Designing a minibinder against a phage tail terminator

The target is a tail terminator from an unclassified Caudoviricetes phage, possibly a single domain of the full protein.

Target sequence: MSLRSDLAATLKTELGSGFAVLSSKRAIDNTSIPVVMVHRKTVTPGPERKRLSTDVEVLVLVAETYGDGAEDKADEALDDVLRVLERIEDPIVWSRAERDNFEGGFVGYAVTLEATTDNYLLPGRE

The site spans a face of β-strands, the loops around it and neighbouring helical residues. The binder is a 66-residue, three-helix miniprotein.

Starting binder: SEEEREEAEAARQMLGYLRRLARESGNPKTIRLTAALERLMRENADNLSIAYSQFKDVLAGRRPVN

The two are predicted to dock like this:
Amino acid sequence: MSLRSDLAATLKTELGSGFAVLSSKRAIDNTSIPVVMVHRKTVTPGPERKRLSTDVEVLVLVAETYGDGAEDKADEALDDVLRVLERIEDPIVWSRAERDNFEGGFVGYAVTLEATTDNYLLPGRE
Amino acid sequence: SEEEREEAEAARQMLGYLRRLARESGNPKTIRLTAALERLMRENADNLSIAYSQFKDVLAGRRPVN
Repeated sequence: MSLRSDLAATLKTELGSGFAVLSSKRAIDNTSIPVVMVHRKTVTPGPERKRLSTDVEVLVLVAETYGDGAEDKADEALDDVLRVLERIEDPIVWSRAERDNFEGGFVGYAVTLEATTDNYLLPGRE
Repeated sequence: SEEEREEAEAARQMLGYLRRLARESGNPKTIRLTAALERLMRENADNLSIAYSQFKDVLAGRRPVN
């Protein structure tokens, strides 16, 4: 199971039906709820040879057609996502959330986080 | 790979979502983004995970919509 897939599944489970978390197996038919996208950005060697550090970005998107409350909804959606990330003990640590306007009429946040995982690139030694 | 399959599915999910949102809202920004994803998926029909990766760059403004 990949890091991105594990994180997306956790977010889907914990956020529930109020969020559309991409990479789930089901079609998304509700356009009135926030969208969450999980995206691996950068992989670097960790401080230990058998660990990898992966920079992950979680996009939290609200359609601006939600109206005058779209920015408030984006703030609320961010808080819910961050509460989930705070409950993930290890290996995920988020470091910042930046407010952004995205293409396509979305507003929201890019959340930067770091995951430390086993170095799966090494030969299969334990 | 499993990750590529999941990203391909995410692209299809996003396309379905964008088509609905564009239809319901009529927002020209959303219509243009939907067309961009359609184009990326056509250009990368053999590997939709590439379309999804490029789409994330479009969404973030790192790649042109057109």

All structures and binding outcomes here are computational judgements drawn from predicted models, not measurements. Each round mutates the current lead, initially the starting binder, and is compared with it.

1. With L18Q in helix 1 and Y52Q in helix 3, predicted affinity decreases. Binder Leu18 packs against target Phe106, and binder Tyr52 against target Leu22 and Met37, whereas the glutamines only graze Phe106 and Leu22. Polar amides probably cover this hydrophobic surface poorly, though the two effects cannot be separated.

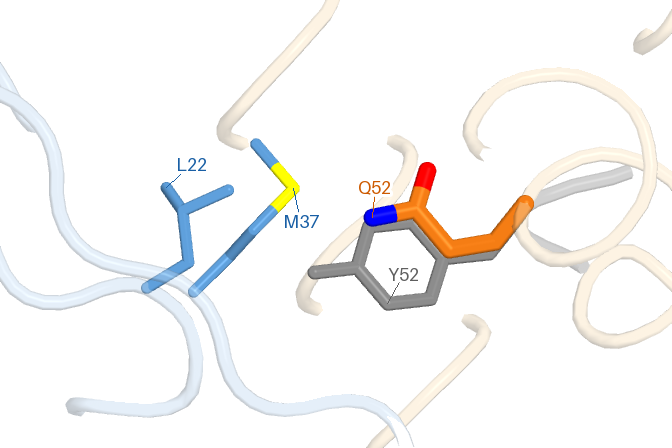
Y52Q beside target Leu22 and Met37, with the old side chain gray, the new one orange and target residues blue. In every panel, a dashed line is a polar contact in that particular model; the description keeps to bonds found in a majority of the models.

2. E7K and Y17V, both in helix 1, give a binder predicted to bind more weakly. Binder Glu7 forms a salt bridge with target Arg4, while lysine finds no stable partner. The binder's Tyr17 ring spans target Ile28, Thr31, Val35 and Phe106, but the smaller valine reaches only Ile28. Either loss could be responsible.

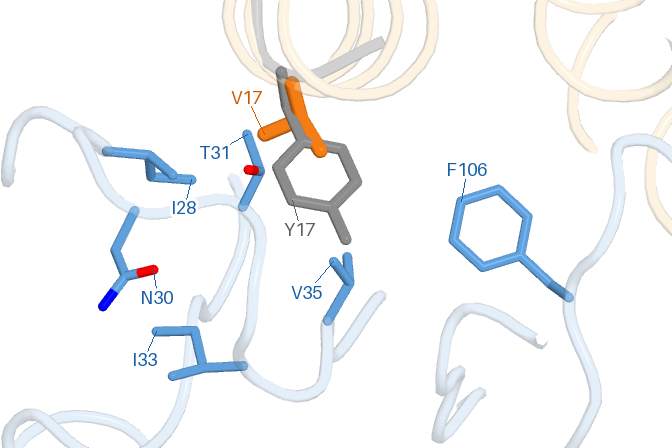
Y17V with target Ile28, Thr31, Val35 and Phe106.

3. When E6Q in helix 1 joins T30M in helix 2, the modelled interface deteriorates. Binder Glu6 pairs with target Arg4 and hydrogen-bonds to Ser5; neutral glutamine merely rests against Arg4, and the neighbouring Glu7 salt bridge also goes. Binder Met30 trades threonine's hydrogen bonds to the target Gly104 backbone for packing on Ala63, Gly104 and Gly105, apparently too little compensation for the polar losses.

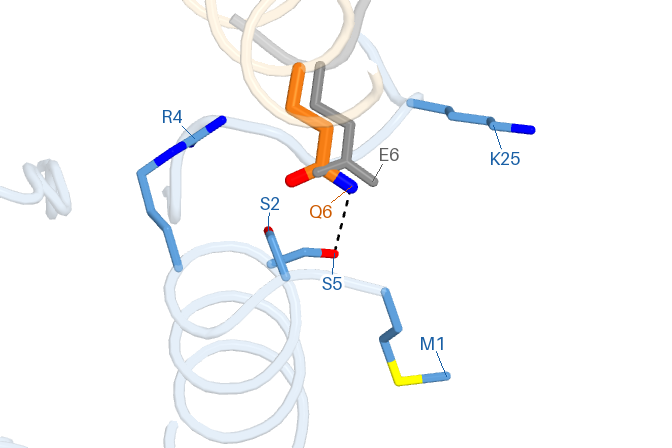
E6Q near target Arg4, Ser5 and Lys25.

4. L18F, in helix 1, decreases predicted affinity. The ring keeps leucine's contact with target Phe106 and adds Leu22, but binder Gln13 loses hydrogen bonds to the target backbone at Ser23 and Arg26, and binder Glu6 loses its bond to Ser5. The extra bulk may shift the helix off its polar partners.

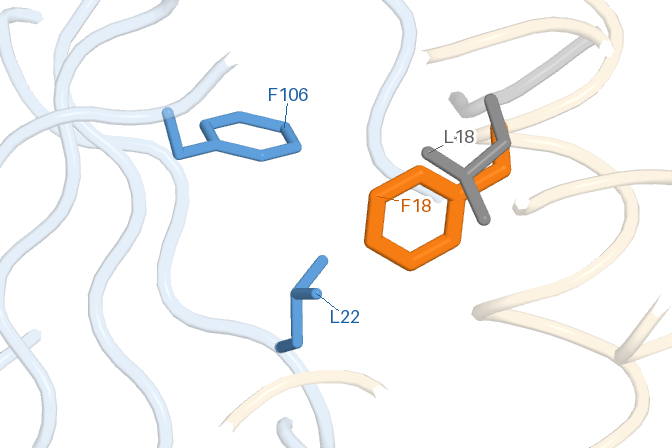
L18F with target Leu22 and Phe106.

5. Q13Y in helix 1 and N27Y in the following loop sharply decrease predicted affinity. Binder Gln13 normally hydrogen-bonds to the target backbone at Ser23, Ser24 and Arg26, and binder Asn27 to target Glu64. The variant cannot be placed reliably, so it is only an inference that large rings fit these polar sites badly.

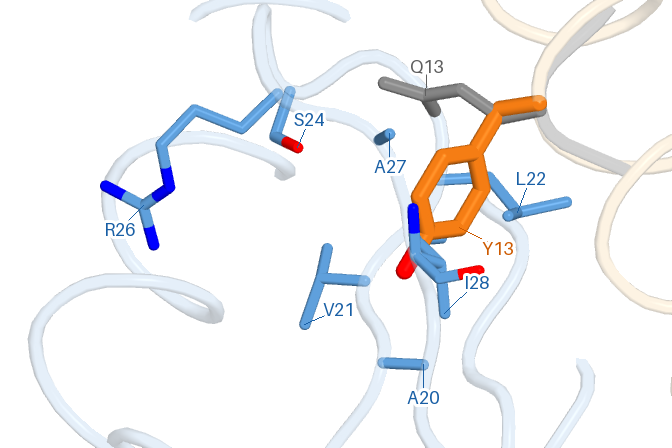
Q13Y laid onto the earlier design's pose, near target Leu22, Ser24, Arg26 and Ile28.

6. The pair R20L in helix 1 and F55S in helix 3 is predicted to bind far more weakly. In the current lead, Arg20 hydrogen-bonds to the target Ile28 backbone and lies against Asp29, while Phe55 covers target Met37. Leucine's side chain cannot donate that bond and serine offers little hydrophobic surface, but no dependable binding mode emerges to test either explanation.

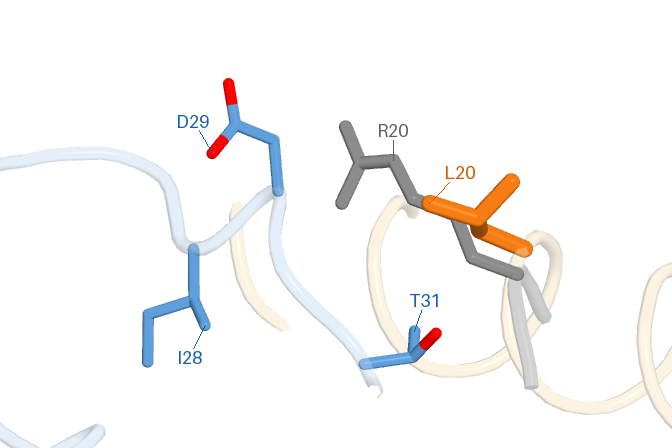
R20L superimposed on the earlier design's pose, beside target Ile28, Asp29 and Thr31.

7. With L59P in helix 3 and R62F in the loop beyond, the modelled interface deteriorates severely. Binder Leu59 packs against target Met37 and Phe102 and shares a main-chain hydrogen bond with Glu103, whereas binder Arg62 only brushes target Glu57. Proline lacks an amide hydrogen and distorts helices, making it the likelier cause, although the variant's position is too uncertain to tell.

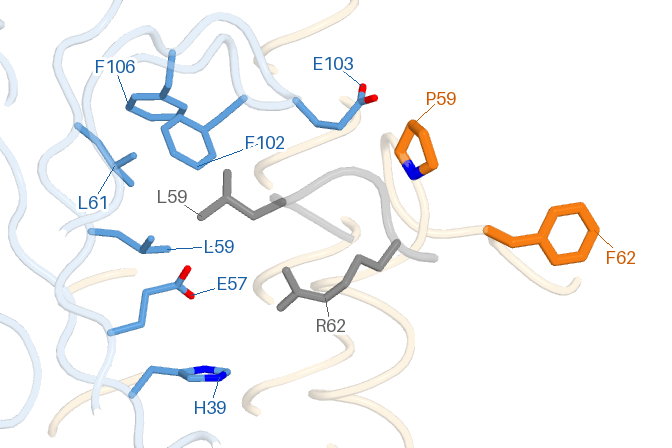
L59P and R62F on the earlier design's pose, near target Glu57, Phe102, Glu103 and Phe106.

8. Predicted affinity decreases steeply for L21N in helix 1 with Y52Q in helix 3. Binder Leu21 ordinarily sits against target Thr31, Ala63 and Phe106, and binder Tyr52 against Leu22 and Met37; now no convincing complex forms. Y52Q still allowed docking in round 1, which suggests that losing the hydrophobic Leu21 adds substantial damage.

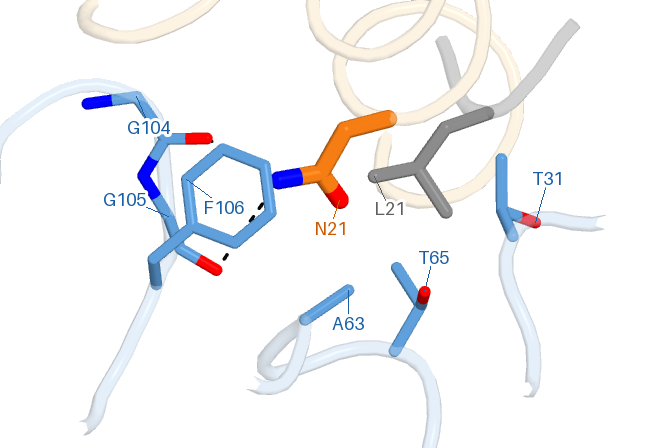
L21N among target Thr31, Ala63, Thr65 and Phe106.

9. Q13E, in helix 1, increases predicted affinity. Glutamine bonds to the target backbone at Ser23, Ser24 and Arg26; glutamate instead engages both serine side chains and the backbone of Ser24 and Lys25. A carboxylate plausibly suits this loop's hydroxyl and amide donors. Binder Glu9 also gains a salt bridge to target Lys25, while binder Arg20 and Asn27 each lose a hydrogen bond. This variant becomes the current lead.

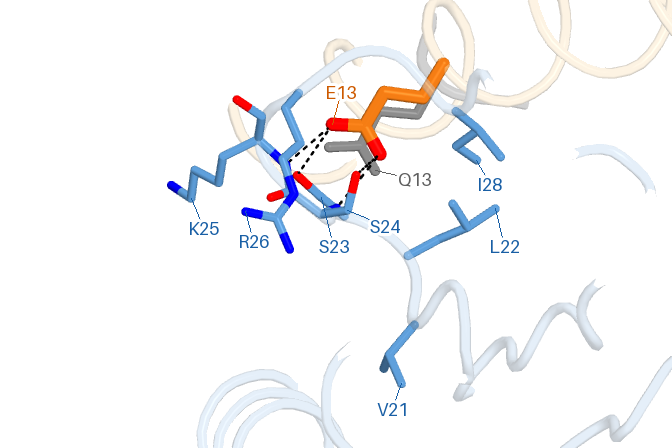
Q13E against target Ser23, Ser24, Lys25 and Arg26.

10. Adding E6D in helix 1 and K56H in helix 3 yields a binder predicted to bind more tightly. The shorter Asp6 keeps the salt bridge to target Arg4, takes over Lys25 from binder Glu9, and hydrogen-bonds to Ser23 instead of Ser5. Binder Lys56 contacted target Met37 and His39; histidine packs on His39 and Leu59 and hydrogen-bonds to Glu57. Either may contribute, and both are carried forward.

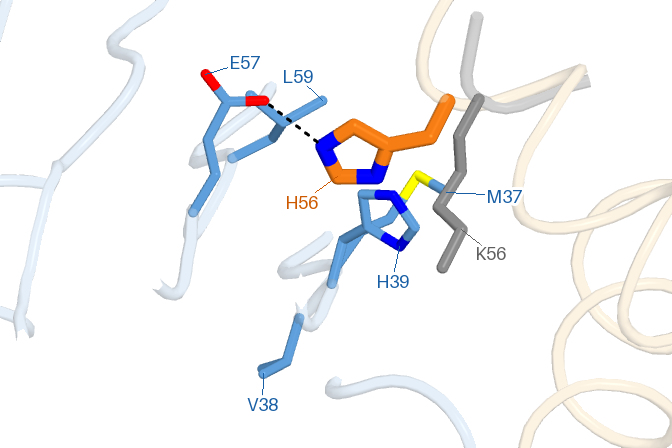
K56H with target Met37, His39, Glu57 and Leu59.

11. After D6A in helix 1, the modelled interface deteriorates. Alanine scarcely reaches the target, giving up aspartate's salt bridges to Arg4 and Lys25 and its hydrogen bond to Ser23. This single mutation supports the value of an acid facing that basic patch.

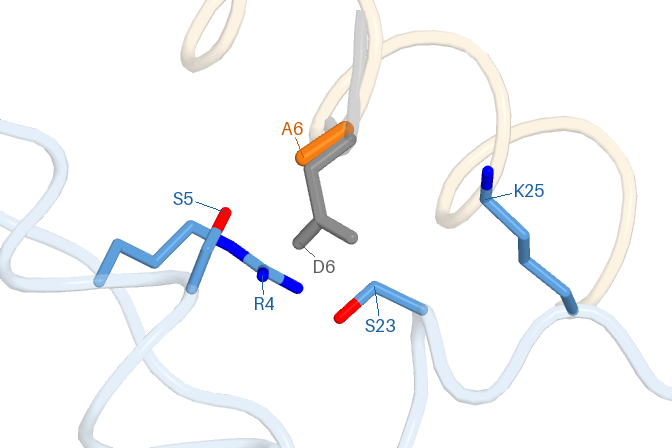
D6A near target Arg4, Ser23 and Lys25.

12. A10L in helix 1 with F55L in helix 3 decreases predicted affinity. Binder Leu10 adds target Arg4 to alanine's contacts with Leu22 and Ser23, but binder Glu9 and Glu13 stop packing on Ser23, perhaps through crowding. Meanwhile binder Leu55 hardly reaches target Met37, which phenylalanine covered. Either change could account for the decline.

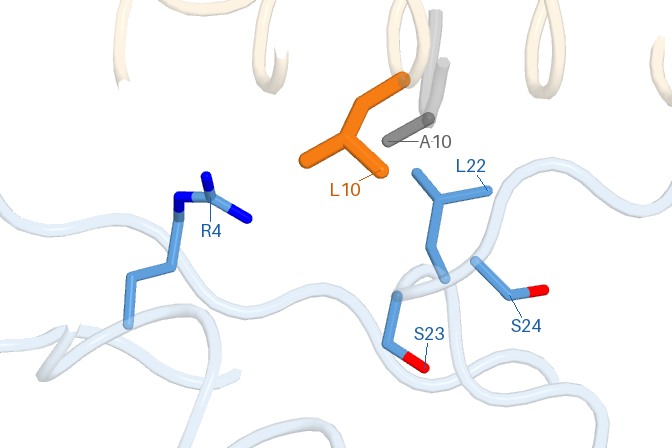
A10L beside target Arg4, Leu22 and Ser23.

13. R20Q, in helix 1, leaves predicted affinity essentially unchanged. Glutamine preserves packing on target Asp29 and Thr31 and replaces arginine's salt bridge to Asp29 with a hydrogen bond to its backbone. The charge therefore seems dispensable, but the current lead retains Arg20.

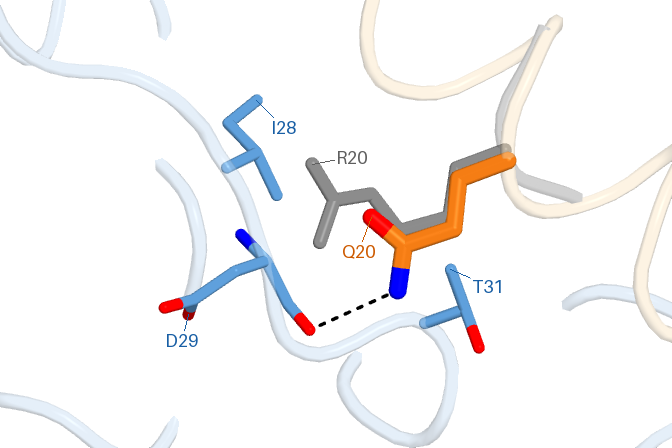
R20Q with target Ile28, Asp29 and Thr31.

14. With R5E in helix 1 and A60K in helix 3, the modelled interface improves. Binder Ala60 only skims target Phe102, whereas lysine lays its aliphatic stem against the ring and forms a salt bridge with target Glu57. Binder position 5 makes no lasting contact before or after, so Lys60 is the more obvious explanation, though it is not tested alone. Both mutations enter the current lead.

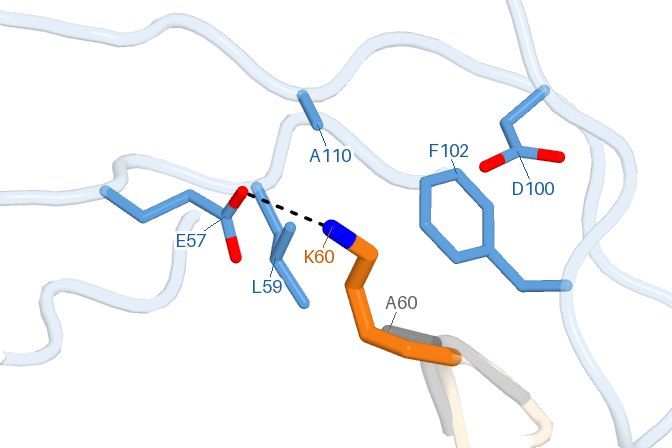
A60K with target Glu57 and Phe102.

15. E13W, in helix 1, is predicted to bind far more weakly. Tryptophan only leans on target Lys25, abandoning glutamate's hydrogen bonds to Ser24 and the loop backbone, and binder Asp6 and Glu9 lose contact with target Ser23. Consistent with round 5, this loop appears to favor a compact polar partner over a large ring.

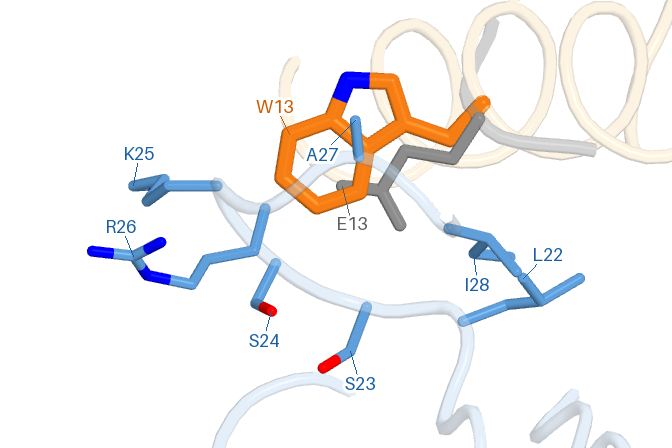
E13W against target Ser23, Ser24 and Lys25.

16. For D6E in helix 1 with T30V in helix 2, predicted affinity holds about steady. Binder Glu6 hydrogen-bonds to target Ser5 in place of aspartate's links to Arg4 and Ser23, and binder Val30 loses threonine's bonds to target Gly104. The contacts do not explain why these losses are tolerated. Neither mutation is kept.

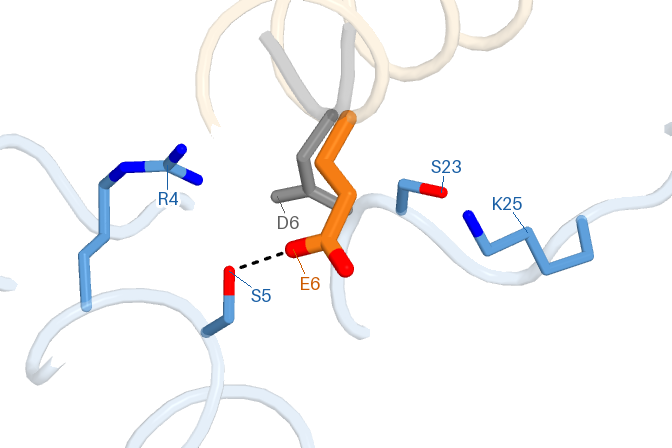
D6E near target Arg4, Ser5, Ser23 and Lys25.

The best design is the lead from round 14, carrying R5E, E6D, Q13E, K56H and A60K. Its interface is confidently modelled, and it is predicted to bind far more tightly than the starting binder.

Final binder: SEEEEDEAEAAREMLGYLRRLARESGNPKTIRLTAALERLMRENADNLSIAYSQFHDVLKGRRPVN

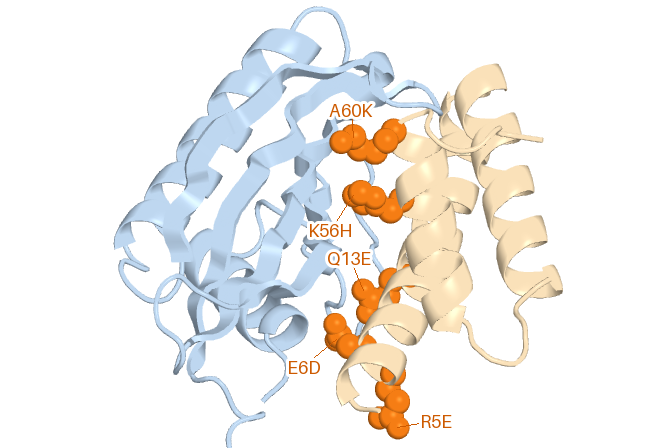
The final complex, with the target pale blue, the binder pale orange and side chains that differ from the start as orange spheres.

Against this target, the predictions favor a hydrophobic centre with well-matched polar edges. Binder Tyr17, Leu18 and Leu21 gather around target Phe106, while binder Tyr52, Phe55 and Leu59 cover target Met37. Variants with smaller or more polar residues here fare worse, although those mutations all come in pairs, and enlarging Leu18 to phenylalanine is also unfavorable.

At the edges, the clearest predicted preferences are glutamate at binder position 13, facing the target loop from Ser23 to Lys25, and an acid at position 6, near target Arg4. Binder His56 and Lys60, each introduced alongside another mutation, supply a hydrogen bond and a positive charge to target Glu57. Binder position 20 accepts arginine or glutamine. The models argue against large aromatics at binder position 13 and alanine at 6 and, less directly, against lysine at 7, added bulk at 10 and proline at 59.